Editing a nanobody against a clostridial HMA domain

The target is an HMA domain-containing protein from Clostridia.

Target sequence: MSSEFRSWRVGGLDSNASRDHLQNSLQEMRSVNDVKVNISERAVSFSFNPEVVSENFIKHTINTLGYSVQENLTKE

Starting nanobody, numbered sequentially along the chain: QVQLVESGGGLVQAGGSLRLSCAASGSTISSKYMGWYRQAPGKQRELVAAILSGDITPYADSVKGRFTLSRDNAKNTVYLQMNSLKPEDTAVYYCNVLSSDEYWGQGTQVTVSS

Predicted structure:
Amino acid sequence: MSSEFRSWRVGGLDSNASRDHLQNSLQEMRSVNDVKVNISERAVSFSFNPEVVSENFIKHTINTLGYSVQENLTKE
Amino acid sequence: QVQLVESGGGLVQAGGSLRLSCAASGSTISSKYMGWYRQAPGKQRELVAAILSGDITPYADSVKGRFTLSRDNAKNTVYLQMNSLKPEDTAVYYCNVLSSDEYWGQGTQVTVSS
């Protein structure tokens, strides 16, 4: 079972309510784990199994929740 | 604990349409995030459509624009309308609560012939 990690800058993270909304929504996906949303960095990070859910599906999920995936922060 | 029964599959020619149903019992699904998955021969089960809070419905790239997930809370049922079907859509289709990777139903077979 493979697992991949992503960290993305996300537009629309401007309050505790937006952080909780995004974090709670992603945490409901069993195939997405270790969700962390940081409003001071305006970033989300998570792990996922790419055999079950694609990176693009997760990106689409974030977009349809009302946020914008911007910069890939996963590497230096 | 939710029991889920998928139905509506069948054999259809490419370009055709099918509507899948996922009837839930034992618990109300109106407050739950739900997903449709499919498993083709030799592949793992993949998430193709989901319904989240506010009835927001993301889709996998492979089905976006062709598949539509909807929910009927009065019937405790979710649906997957599948249009413009392709042979690549051939699979057993399952529904589940997005927070679960257990308690899968029997699924419903969709076969798309060219």

All structures and binding effects here are computed predictions, not experimental measurements.

1. Q: The binder's Pro58, in CDR2, rests against the target's Phe57 and Thr61. If the starting design, our first baseline, acquires P58L, which way does predicted binding move? A: Sharply downward. The candidate has no reliable binding arrangement, perhaps because leucine reaches too far to fit against this helix.

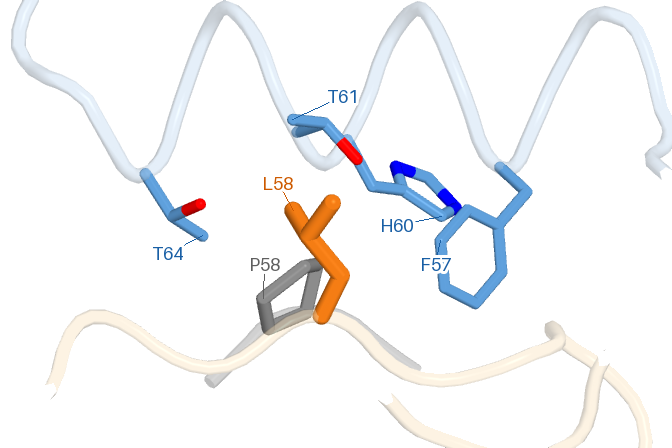
P58L overlaid on the earlier pose, with the old side chain gray, the new one orange, and target Phe57, His60, Thr61 and Thr64 blue. Here and below, any dashes link polar atoms that lie close in one sampled model; some don't hold up in repeat predictions, and the text doesn't count them.

2. Q: The binder's Ser99, in CDR3, shares a backbone hydrogen bond with the target's Glu28. True or false: with S99D, predicted binding falls below the baseline. A: True, and by a lot. The model cannot place the candidate with certainty. A negative charge beside Glu28 plausibly causes repulsion.

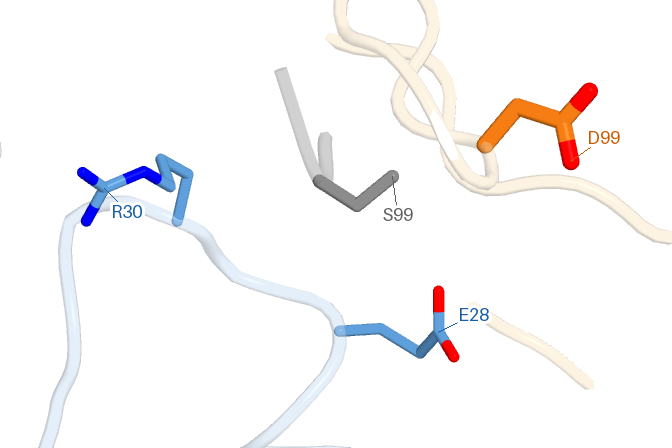
S99D overlaid on the earlier pose, near target Glu28 and Arg30.

3. Q: Following S99G, at that same backbone link to Glu28, how does the binder compare with the baseline? A: It is predicted to bind worse. Its placement is uncertain. Glycine can still form backbone bonds, but its flexibility may loosen the loop that presents them.

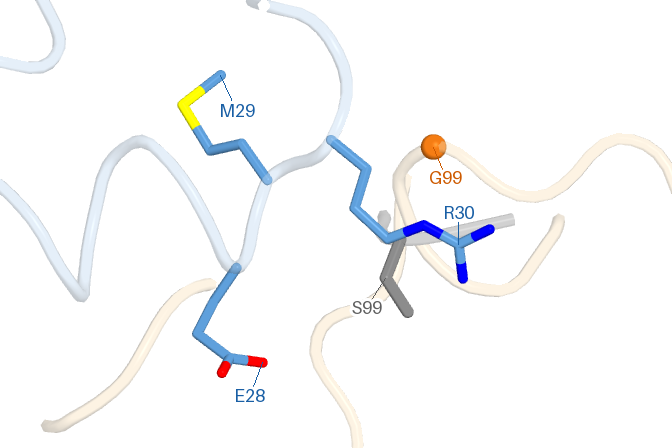
S99G near target Glu28, Met29 and Arg30.

4. Q: Suppose P58V replaces the proline lying against the target's Phe57 and Thr61. Where does predicted binding go? A: Strongly upward. Val58 keeps those partners and adds His60 and Thr64, although the binder's Ile56 loses contact with target Leu65. Compact, branched valine seems to fill a space that the longer leucine overfills. P58V enters the baseline.

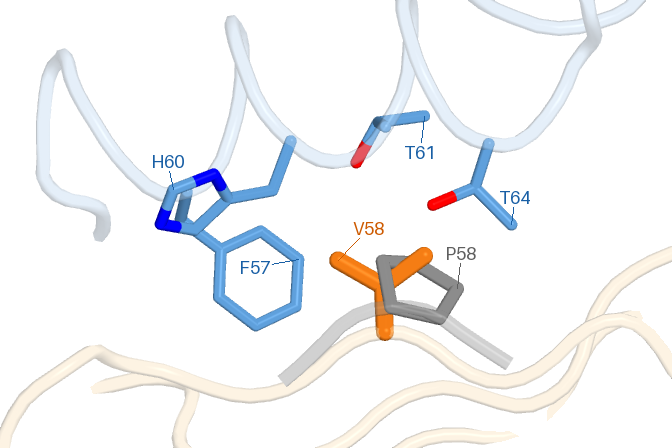
P58V beside target Phe57, His60, Thr61 and Thr64.

5. Q: The binder's Ser31, in CDR1, has no lasting contact with the target. True or false: S31T weakens predicted binding. A: False; it matches the baseline. Threonine also stays clear, so its extra methyl probably has nothing to meet. Ser31 stays.

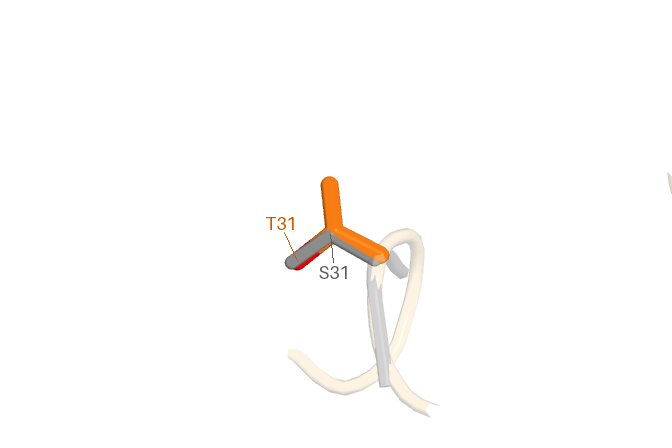
S31T, with no target residue near enough to draw.

6. Q: The binder's Asp55, in CDR2, also lacks a consistent partner. Following D55G, how does the candidate compare with the baseline? A: It is predicted to bind comparably. Glycine finds no partner either, suggesting that this charge contributes little. Asp55 stays.

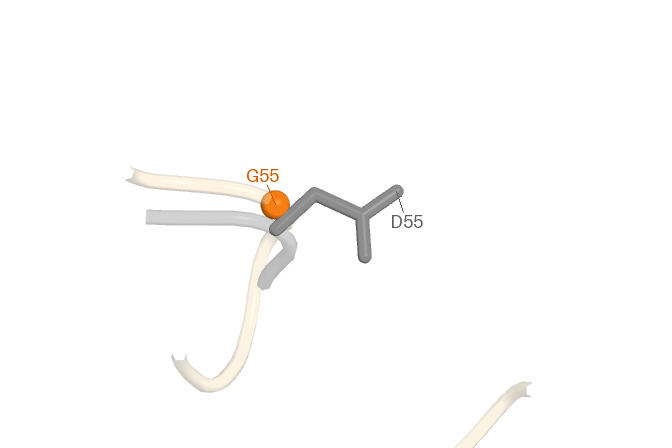
D55G, with no target residue in range.

7. Q: The binder's Tyr59, in CDR2, only grazes the target's Phe57 and His60. If the baseline acquires Y59I, which way does predicted binding move? A: Far downward. No dependable complex emerges. Such light contacts do not explain the loss; tyrosine may support the nanobody's own structure.

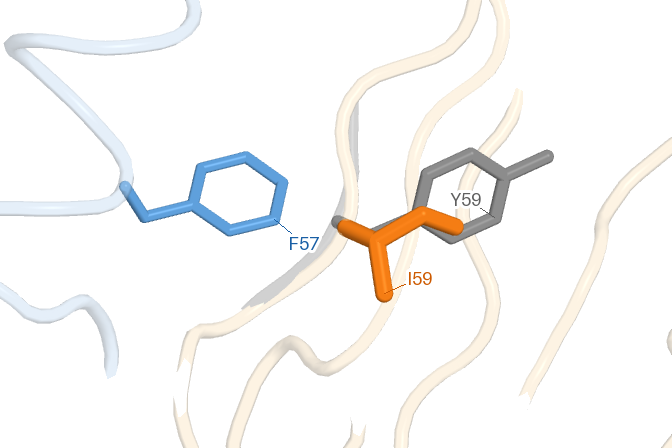
Y59I near target Phe57.

8. Q: The binder's Leu98, in CDR3, lies against the target's Met29 and bonds backbone to backbone with Arg30. True or false: L98Y lowers predicted binding. A: True, severely. Tyr98 merely brushes target Val52, and binder Tyr33 and Ser99 lose their links to Ser25 and Glu28, respectively. The ring is probably too bulky for leucine's place.

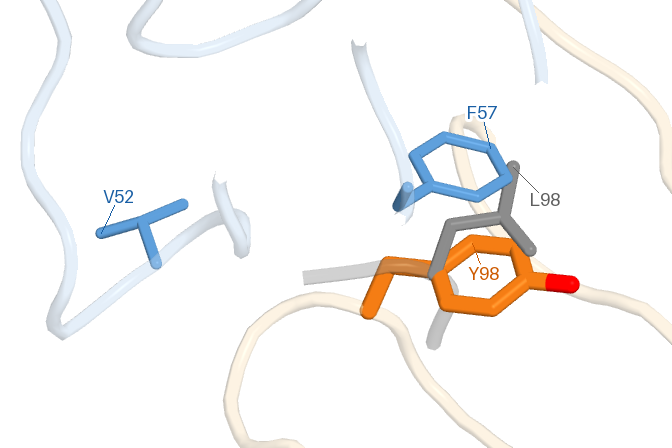
L98Y with the old binder overlaid on the new pose, near target Val52 and Phe57.

9. Q: The binder's Thr57, in CDR2, makes glancing contact with the target's Thr64. Following T57L, how does the candidate compare with the baseline? A: It is predicted to bind worse. Leucine makes the same faint contact, so the interface offers no explanation. Threonine's branching close to the backbone may help hold the local shape.

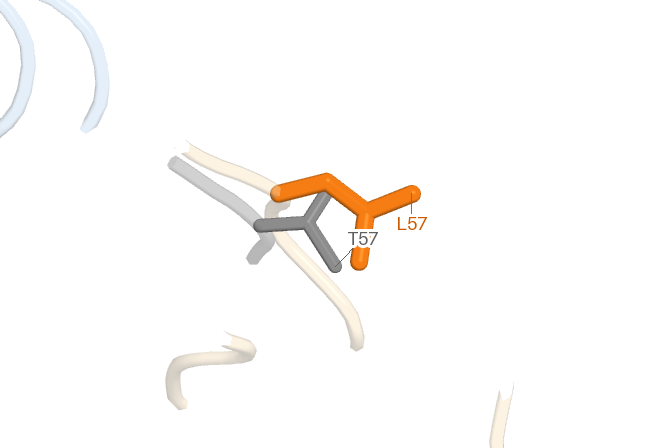
T57L, with no target residue close enough to show.

10. Q: Suppose Y59F removes the hydroxyl from the binder tyrosine that skims target Phe57 and His60. Where does predicted binding go? A: Steeply downward. The candidate has no trustworthy placement. Keeping the ring is not enough, which suggests that the hydroxyl matters, though the target contacts do not reveal why.

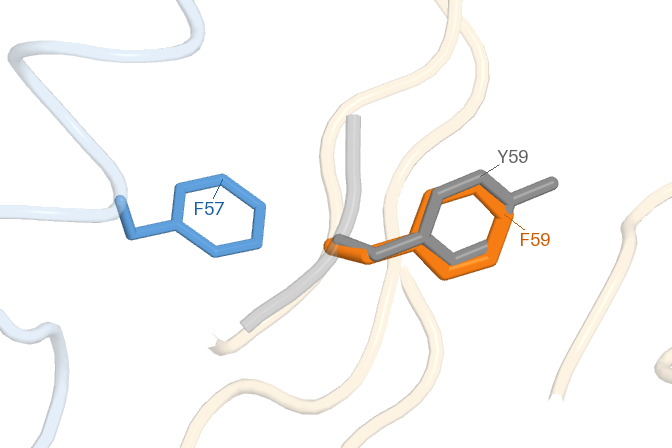
Y59F overlaid on the earlier pose, near target Phe57.

11. Q: Consider again the binder's Leu98, which engages the target's Met29 and Arg30. True or false: L98S leaves predicted binding below the baseline. A: True, far below. The model settles on no arrangement. Small, polar serine presumably cannot replace leucine's hydrophobic contact with methionine.

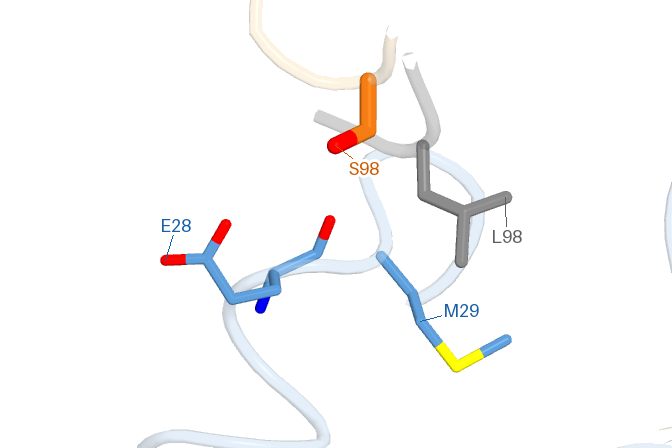
L98S overlaid on the earlier pose, near target Glu28 and Met29.

12. Q: The binder's Leu52, in CDR2, sits against the target's Leu65. Following L52N, how does the candidate compare with the baseline? A: It is predicted to bind much worse. Its position on the target becomes uncertain. Asparagine is similar in size, but its polar amide likely suits this greasy spot poorly.

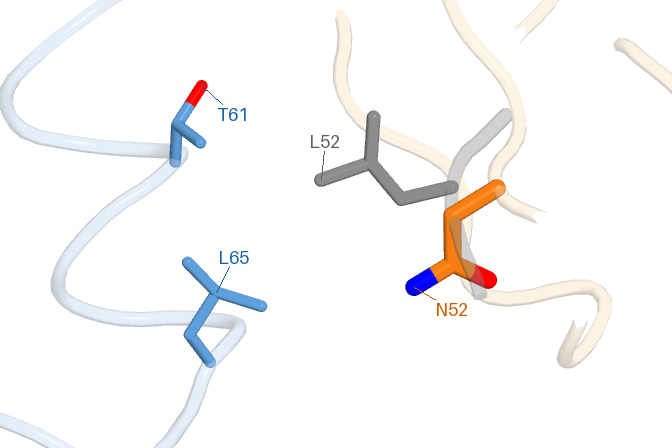
L52N overlaid on the earlier pose, near target Thr61 and Leu65.

13. Q: The binder's Tyr33, in CDR1, leans on the target's Ser25 and Glu28. If the baseline acquires Y33G, which way does predicted binding move? A: Upward. Gly33 hardly reaches Glu28, but binder Ser53 gains hydrogen bonds to that residue, including one involving backbone. Binder Leu52 trades Leu65 for Glu28, and Val58 loses Thr64. Removing the ring seems to let CDR2 approach Glu28. Y33G joins P58V in the baseline.

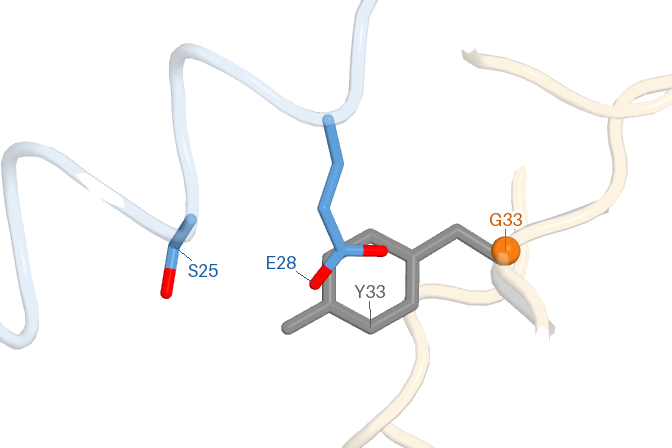
Y33G beside target Ser25 and Glu28.

14. Q: The binder's Leu98 still holds the target's Met29 and Arg30. True or false: L98D reduces predicted binding. A: True, greatly. The nanobody docks differently, with Asp98 forming a backbone bond to target Asn16. Burying a charge against Met29 is probably too costly.

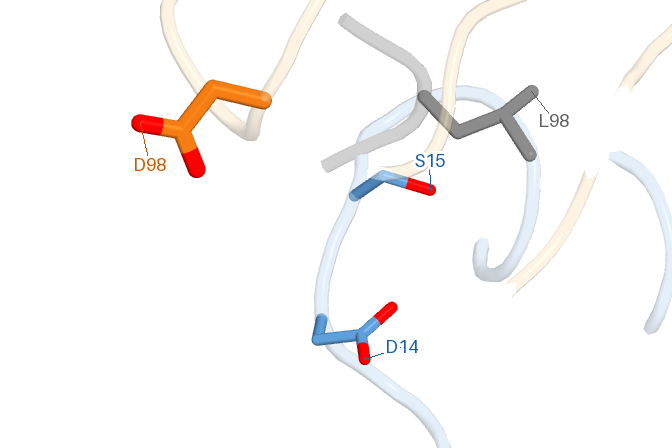
L98D with the old binder overlaid on the new pose, near target Asp14 and Ser15.

15. Q: Following S99N, at the binder serine whose backbone pairs with target Glu28, how does the candidate compare with the baseline? A: It is predicted to bind about equally. Asn99 keeps the bond, and both it and binder Leu98 now nestle against Glu28, with no net benefit. Neutral asparagine is tolerated where aspartate, on an earlier baseline, was not, consistent with charge repulsion. Ser99 stays.

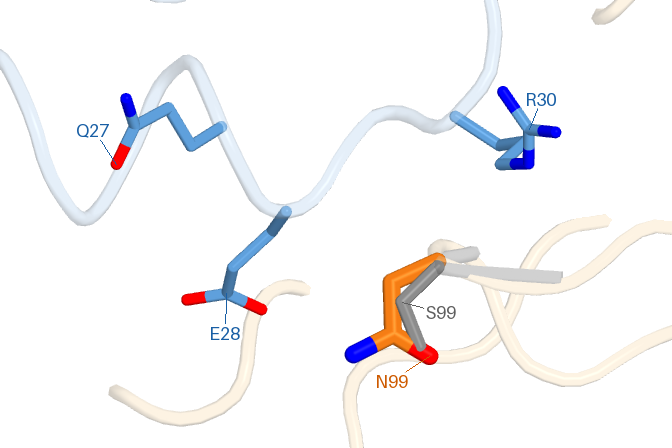
S99N near target Gln27, Glu28 and Arg30.

16. Q: Suppose T57V replaces the binder threonine that brushes target Thr64. Where does predicted binding go? A: Essentially nowhere. The contact remains slight. Valine shares threonine's shape and leucine does not, so shape may matter more here than the hydroxyl. Thr57 stays.

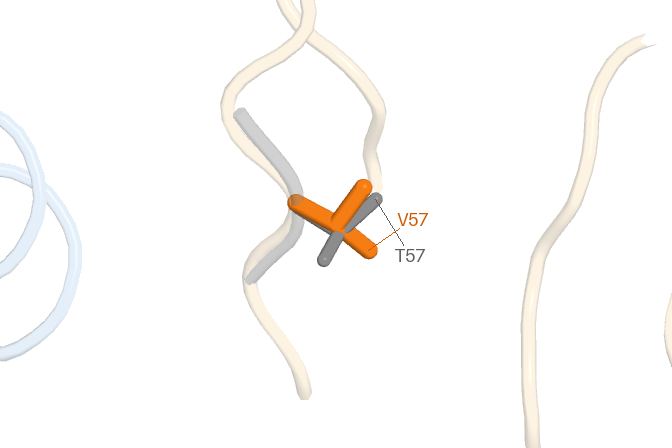
T57V, with no target residue nearby to draw.

17. Q: The binder's Leu52 now rests on the target's Ser25 and Glu28. True or false: L52G takes predicted binding below the baseline. A: True, by a wide margin. No convincing complex forms in the model. Deleting this side chain probably leaves a gap in the interface.

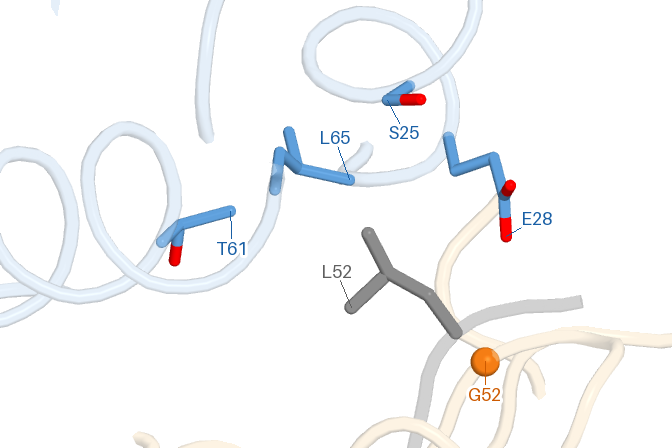
L52G overlaid on the earlier pose, near target Ser25, Glu28, Thr61 and Leu65.

18. Q: The binder's Ser100, in CDR3, lightly meets the target's Arg30. Following S100K, how does the candidate compare with the baseline? A: It is predicted to bind worse. Lys100 gains a backbone hydrogen bond to Arg30, but placing a positive charge near arginine may cost more than that bond returns.

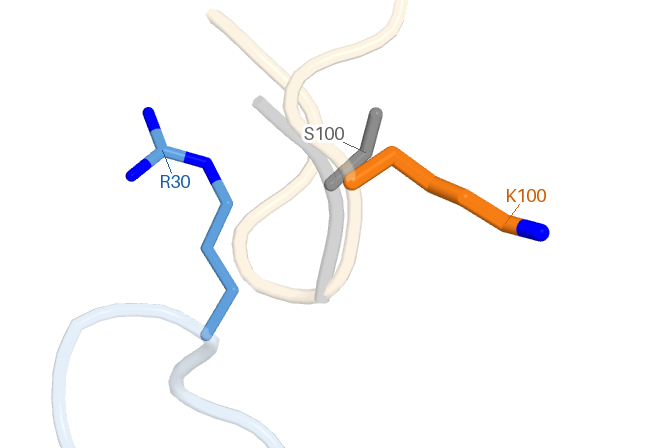
S100K beside target Arg30.

19. Q: The binder's Ile56, in CDR2, covers the target's Thr64 and Leu65. If the baseline acquires I56Q, which way does predicted binding move? A: It stays about flat. Gln56 keeps only Thr64, while binder Leu52 shifts from Glu28 to Leu65 and Gly33 gains a backbone hydrogen bond to Glu28. Gains and losses appear to cancel. Ile56 stays.

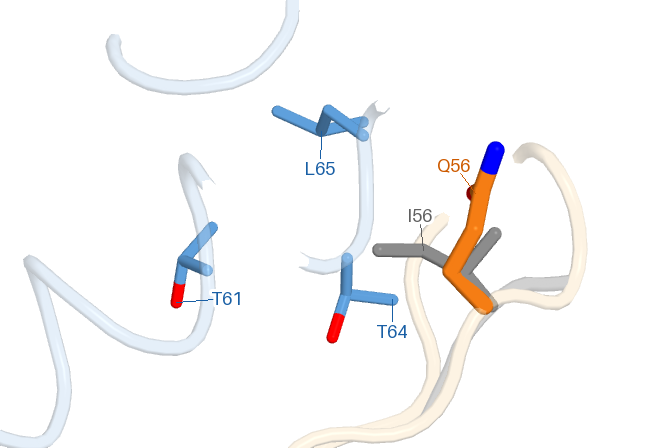
I56Q near target Thr61, Thr64 and Leu65.

The best design overall carries P58V and Y33G, and is predicted to bind far better than the start.

Final sequence: QVQLVESGGGLVQAGGSLRLSCAASGSTISSKGMGWYRQAPGKQRELVAAILSGDITVYADSVKGRFTLSRDNAKNTVYLQMNSLKPEDTAVYYCNVLSSDEYWGQGTQVTVSS

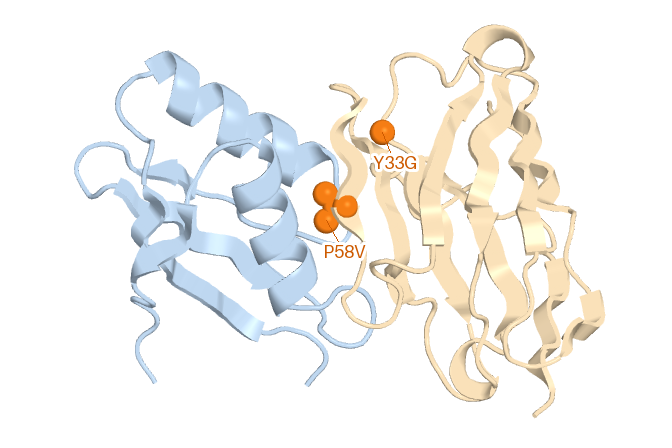
The final complex, with the target pale blue, the binder pale orange and the edited positions as orange spheres.

So what does this target want? Along its helix from Phe57 to Leu65, the predictions favor closely fitted nonpolar side chains, especially valine at binder position 58, with Leu47 and Ala50 also meeting Phe57. Around Ser25 to Arg30, they favor leucine at binder positions 52 and 98, and glycine at 33, which seems to give Ser53 access to Glu28. Binder position 99 accepts neutral serine or asparagine, and 57 accepts threonine or valine. Tyr59 appears necessary despite its faint contacts.

Other modelled links go untested by edits: binder Asp101 forms a salt bridge with Arg30, while in the framework Gln44 hydrogen-bonds to Glu51, Leu47 to the Val52 backbone, Asp61 to Asn56 and His60, and Lys64 to His60.

The predictions argue against leucine at binder positions 57 and 58, against glycine at 99, against bulky, polar or tiny substitutes for Leu98, and against polar or tiny ones for Leu52. They also disfavor like charges at close range, as with aspartate near the target's Glu28 or lysine near its Arg30.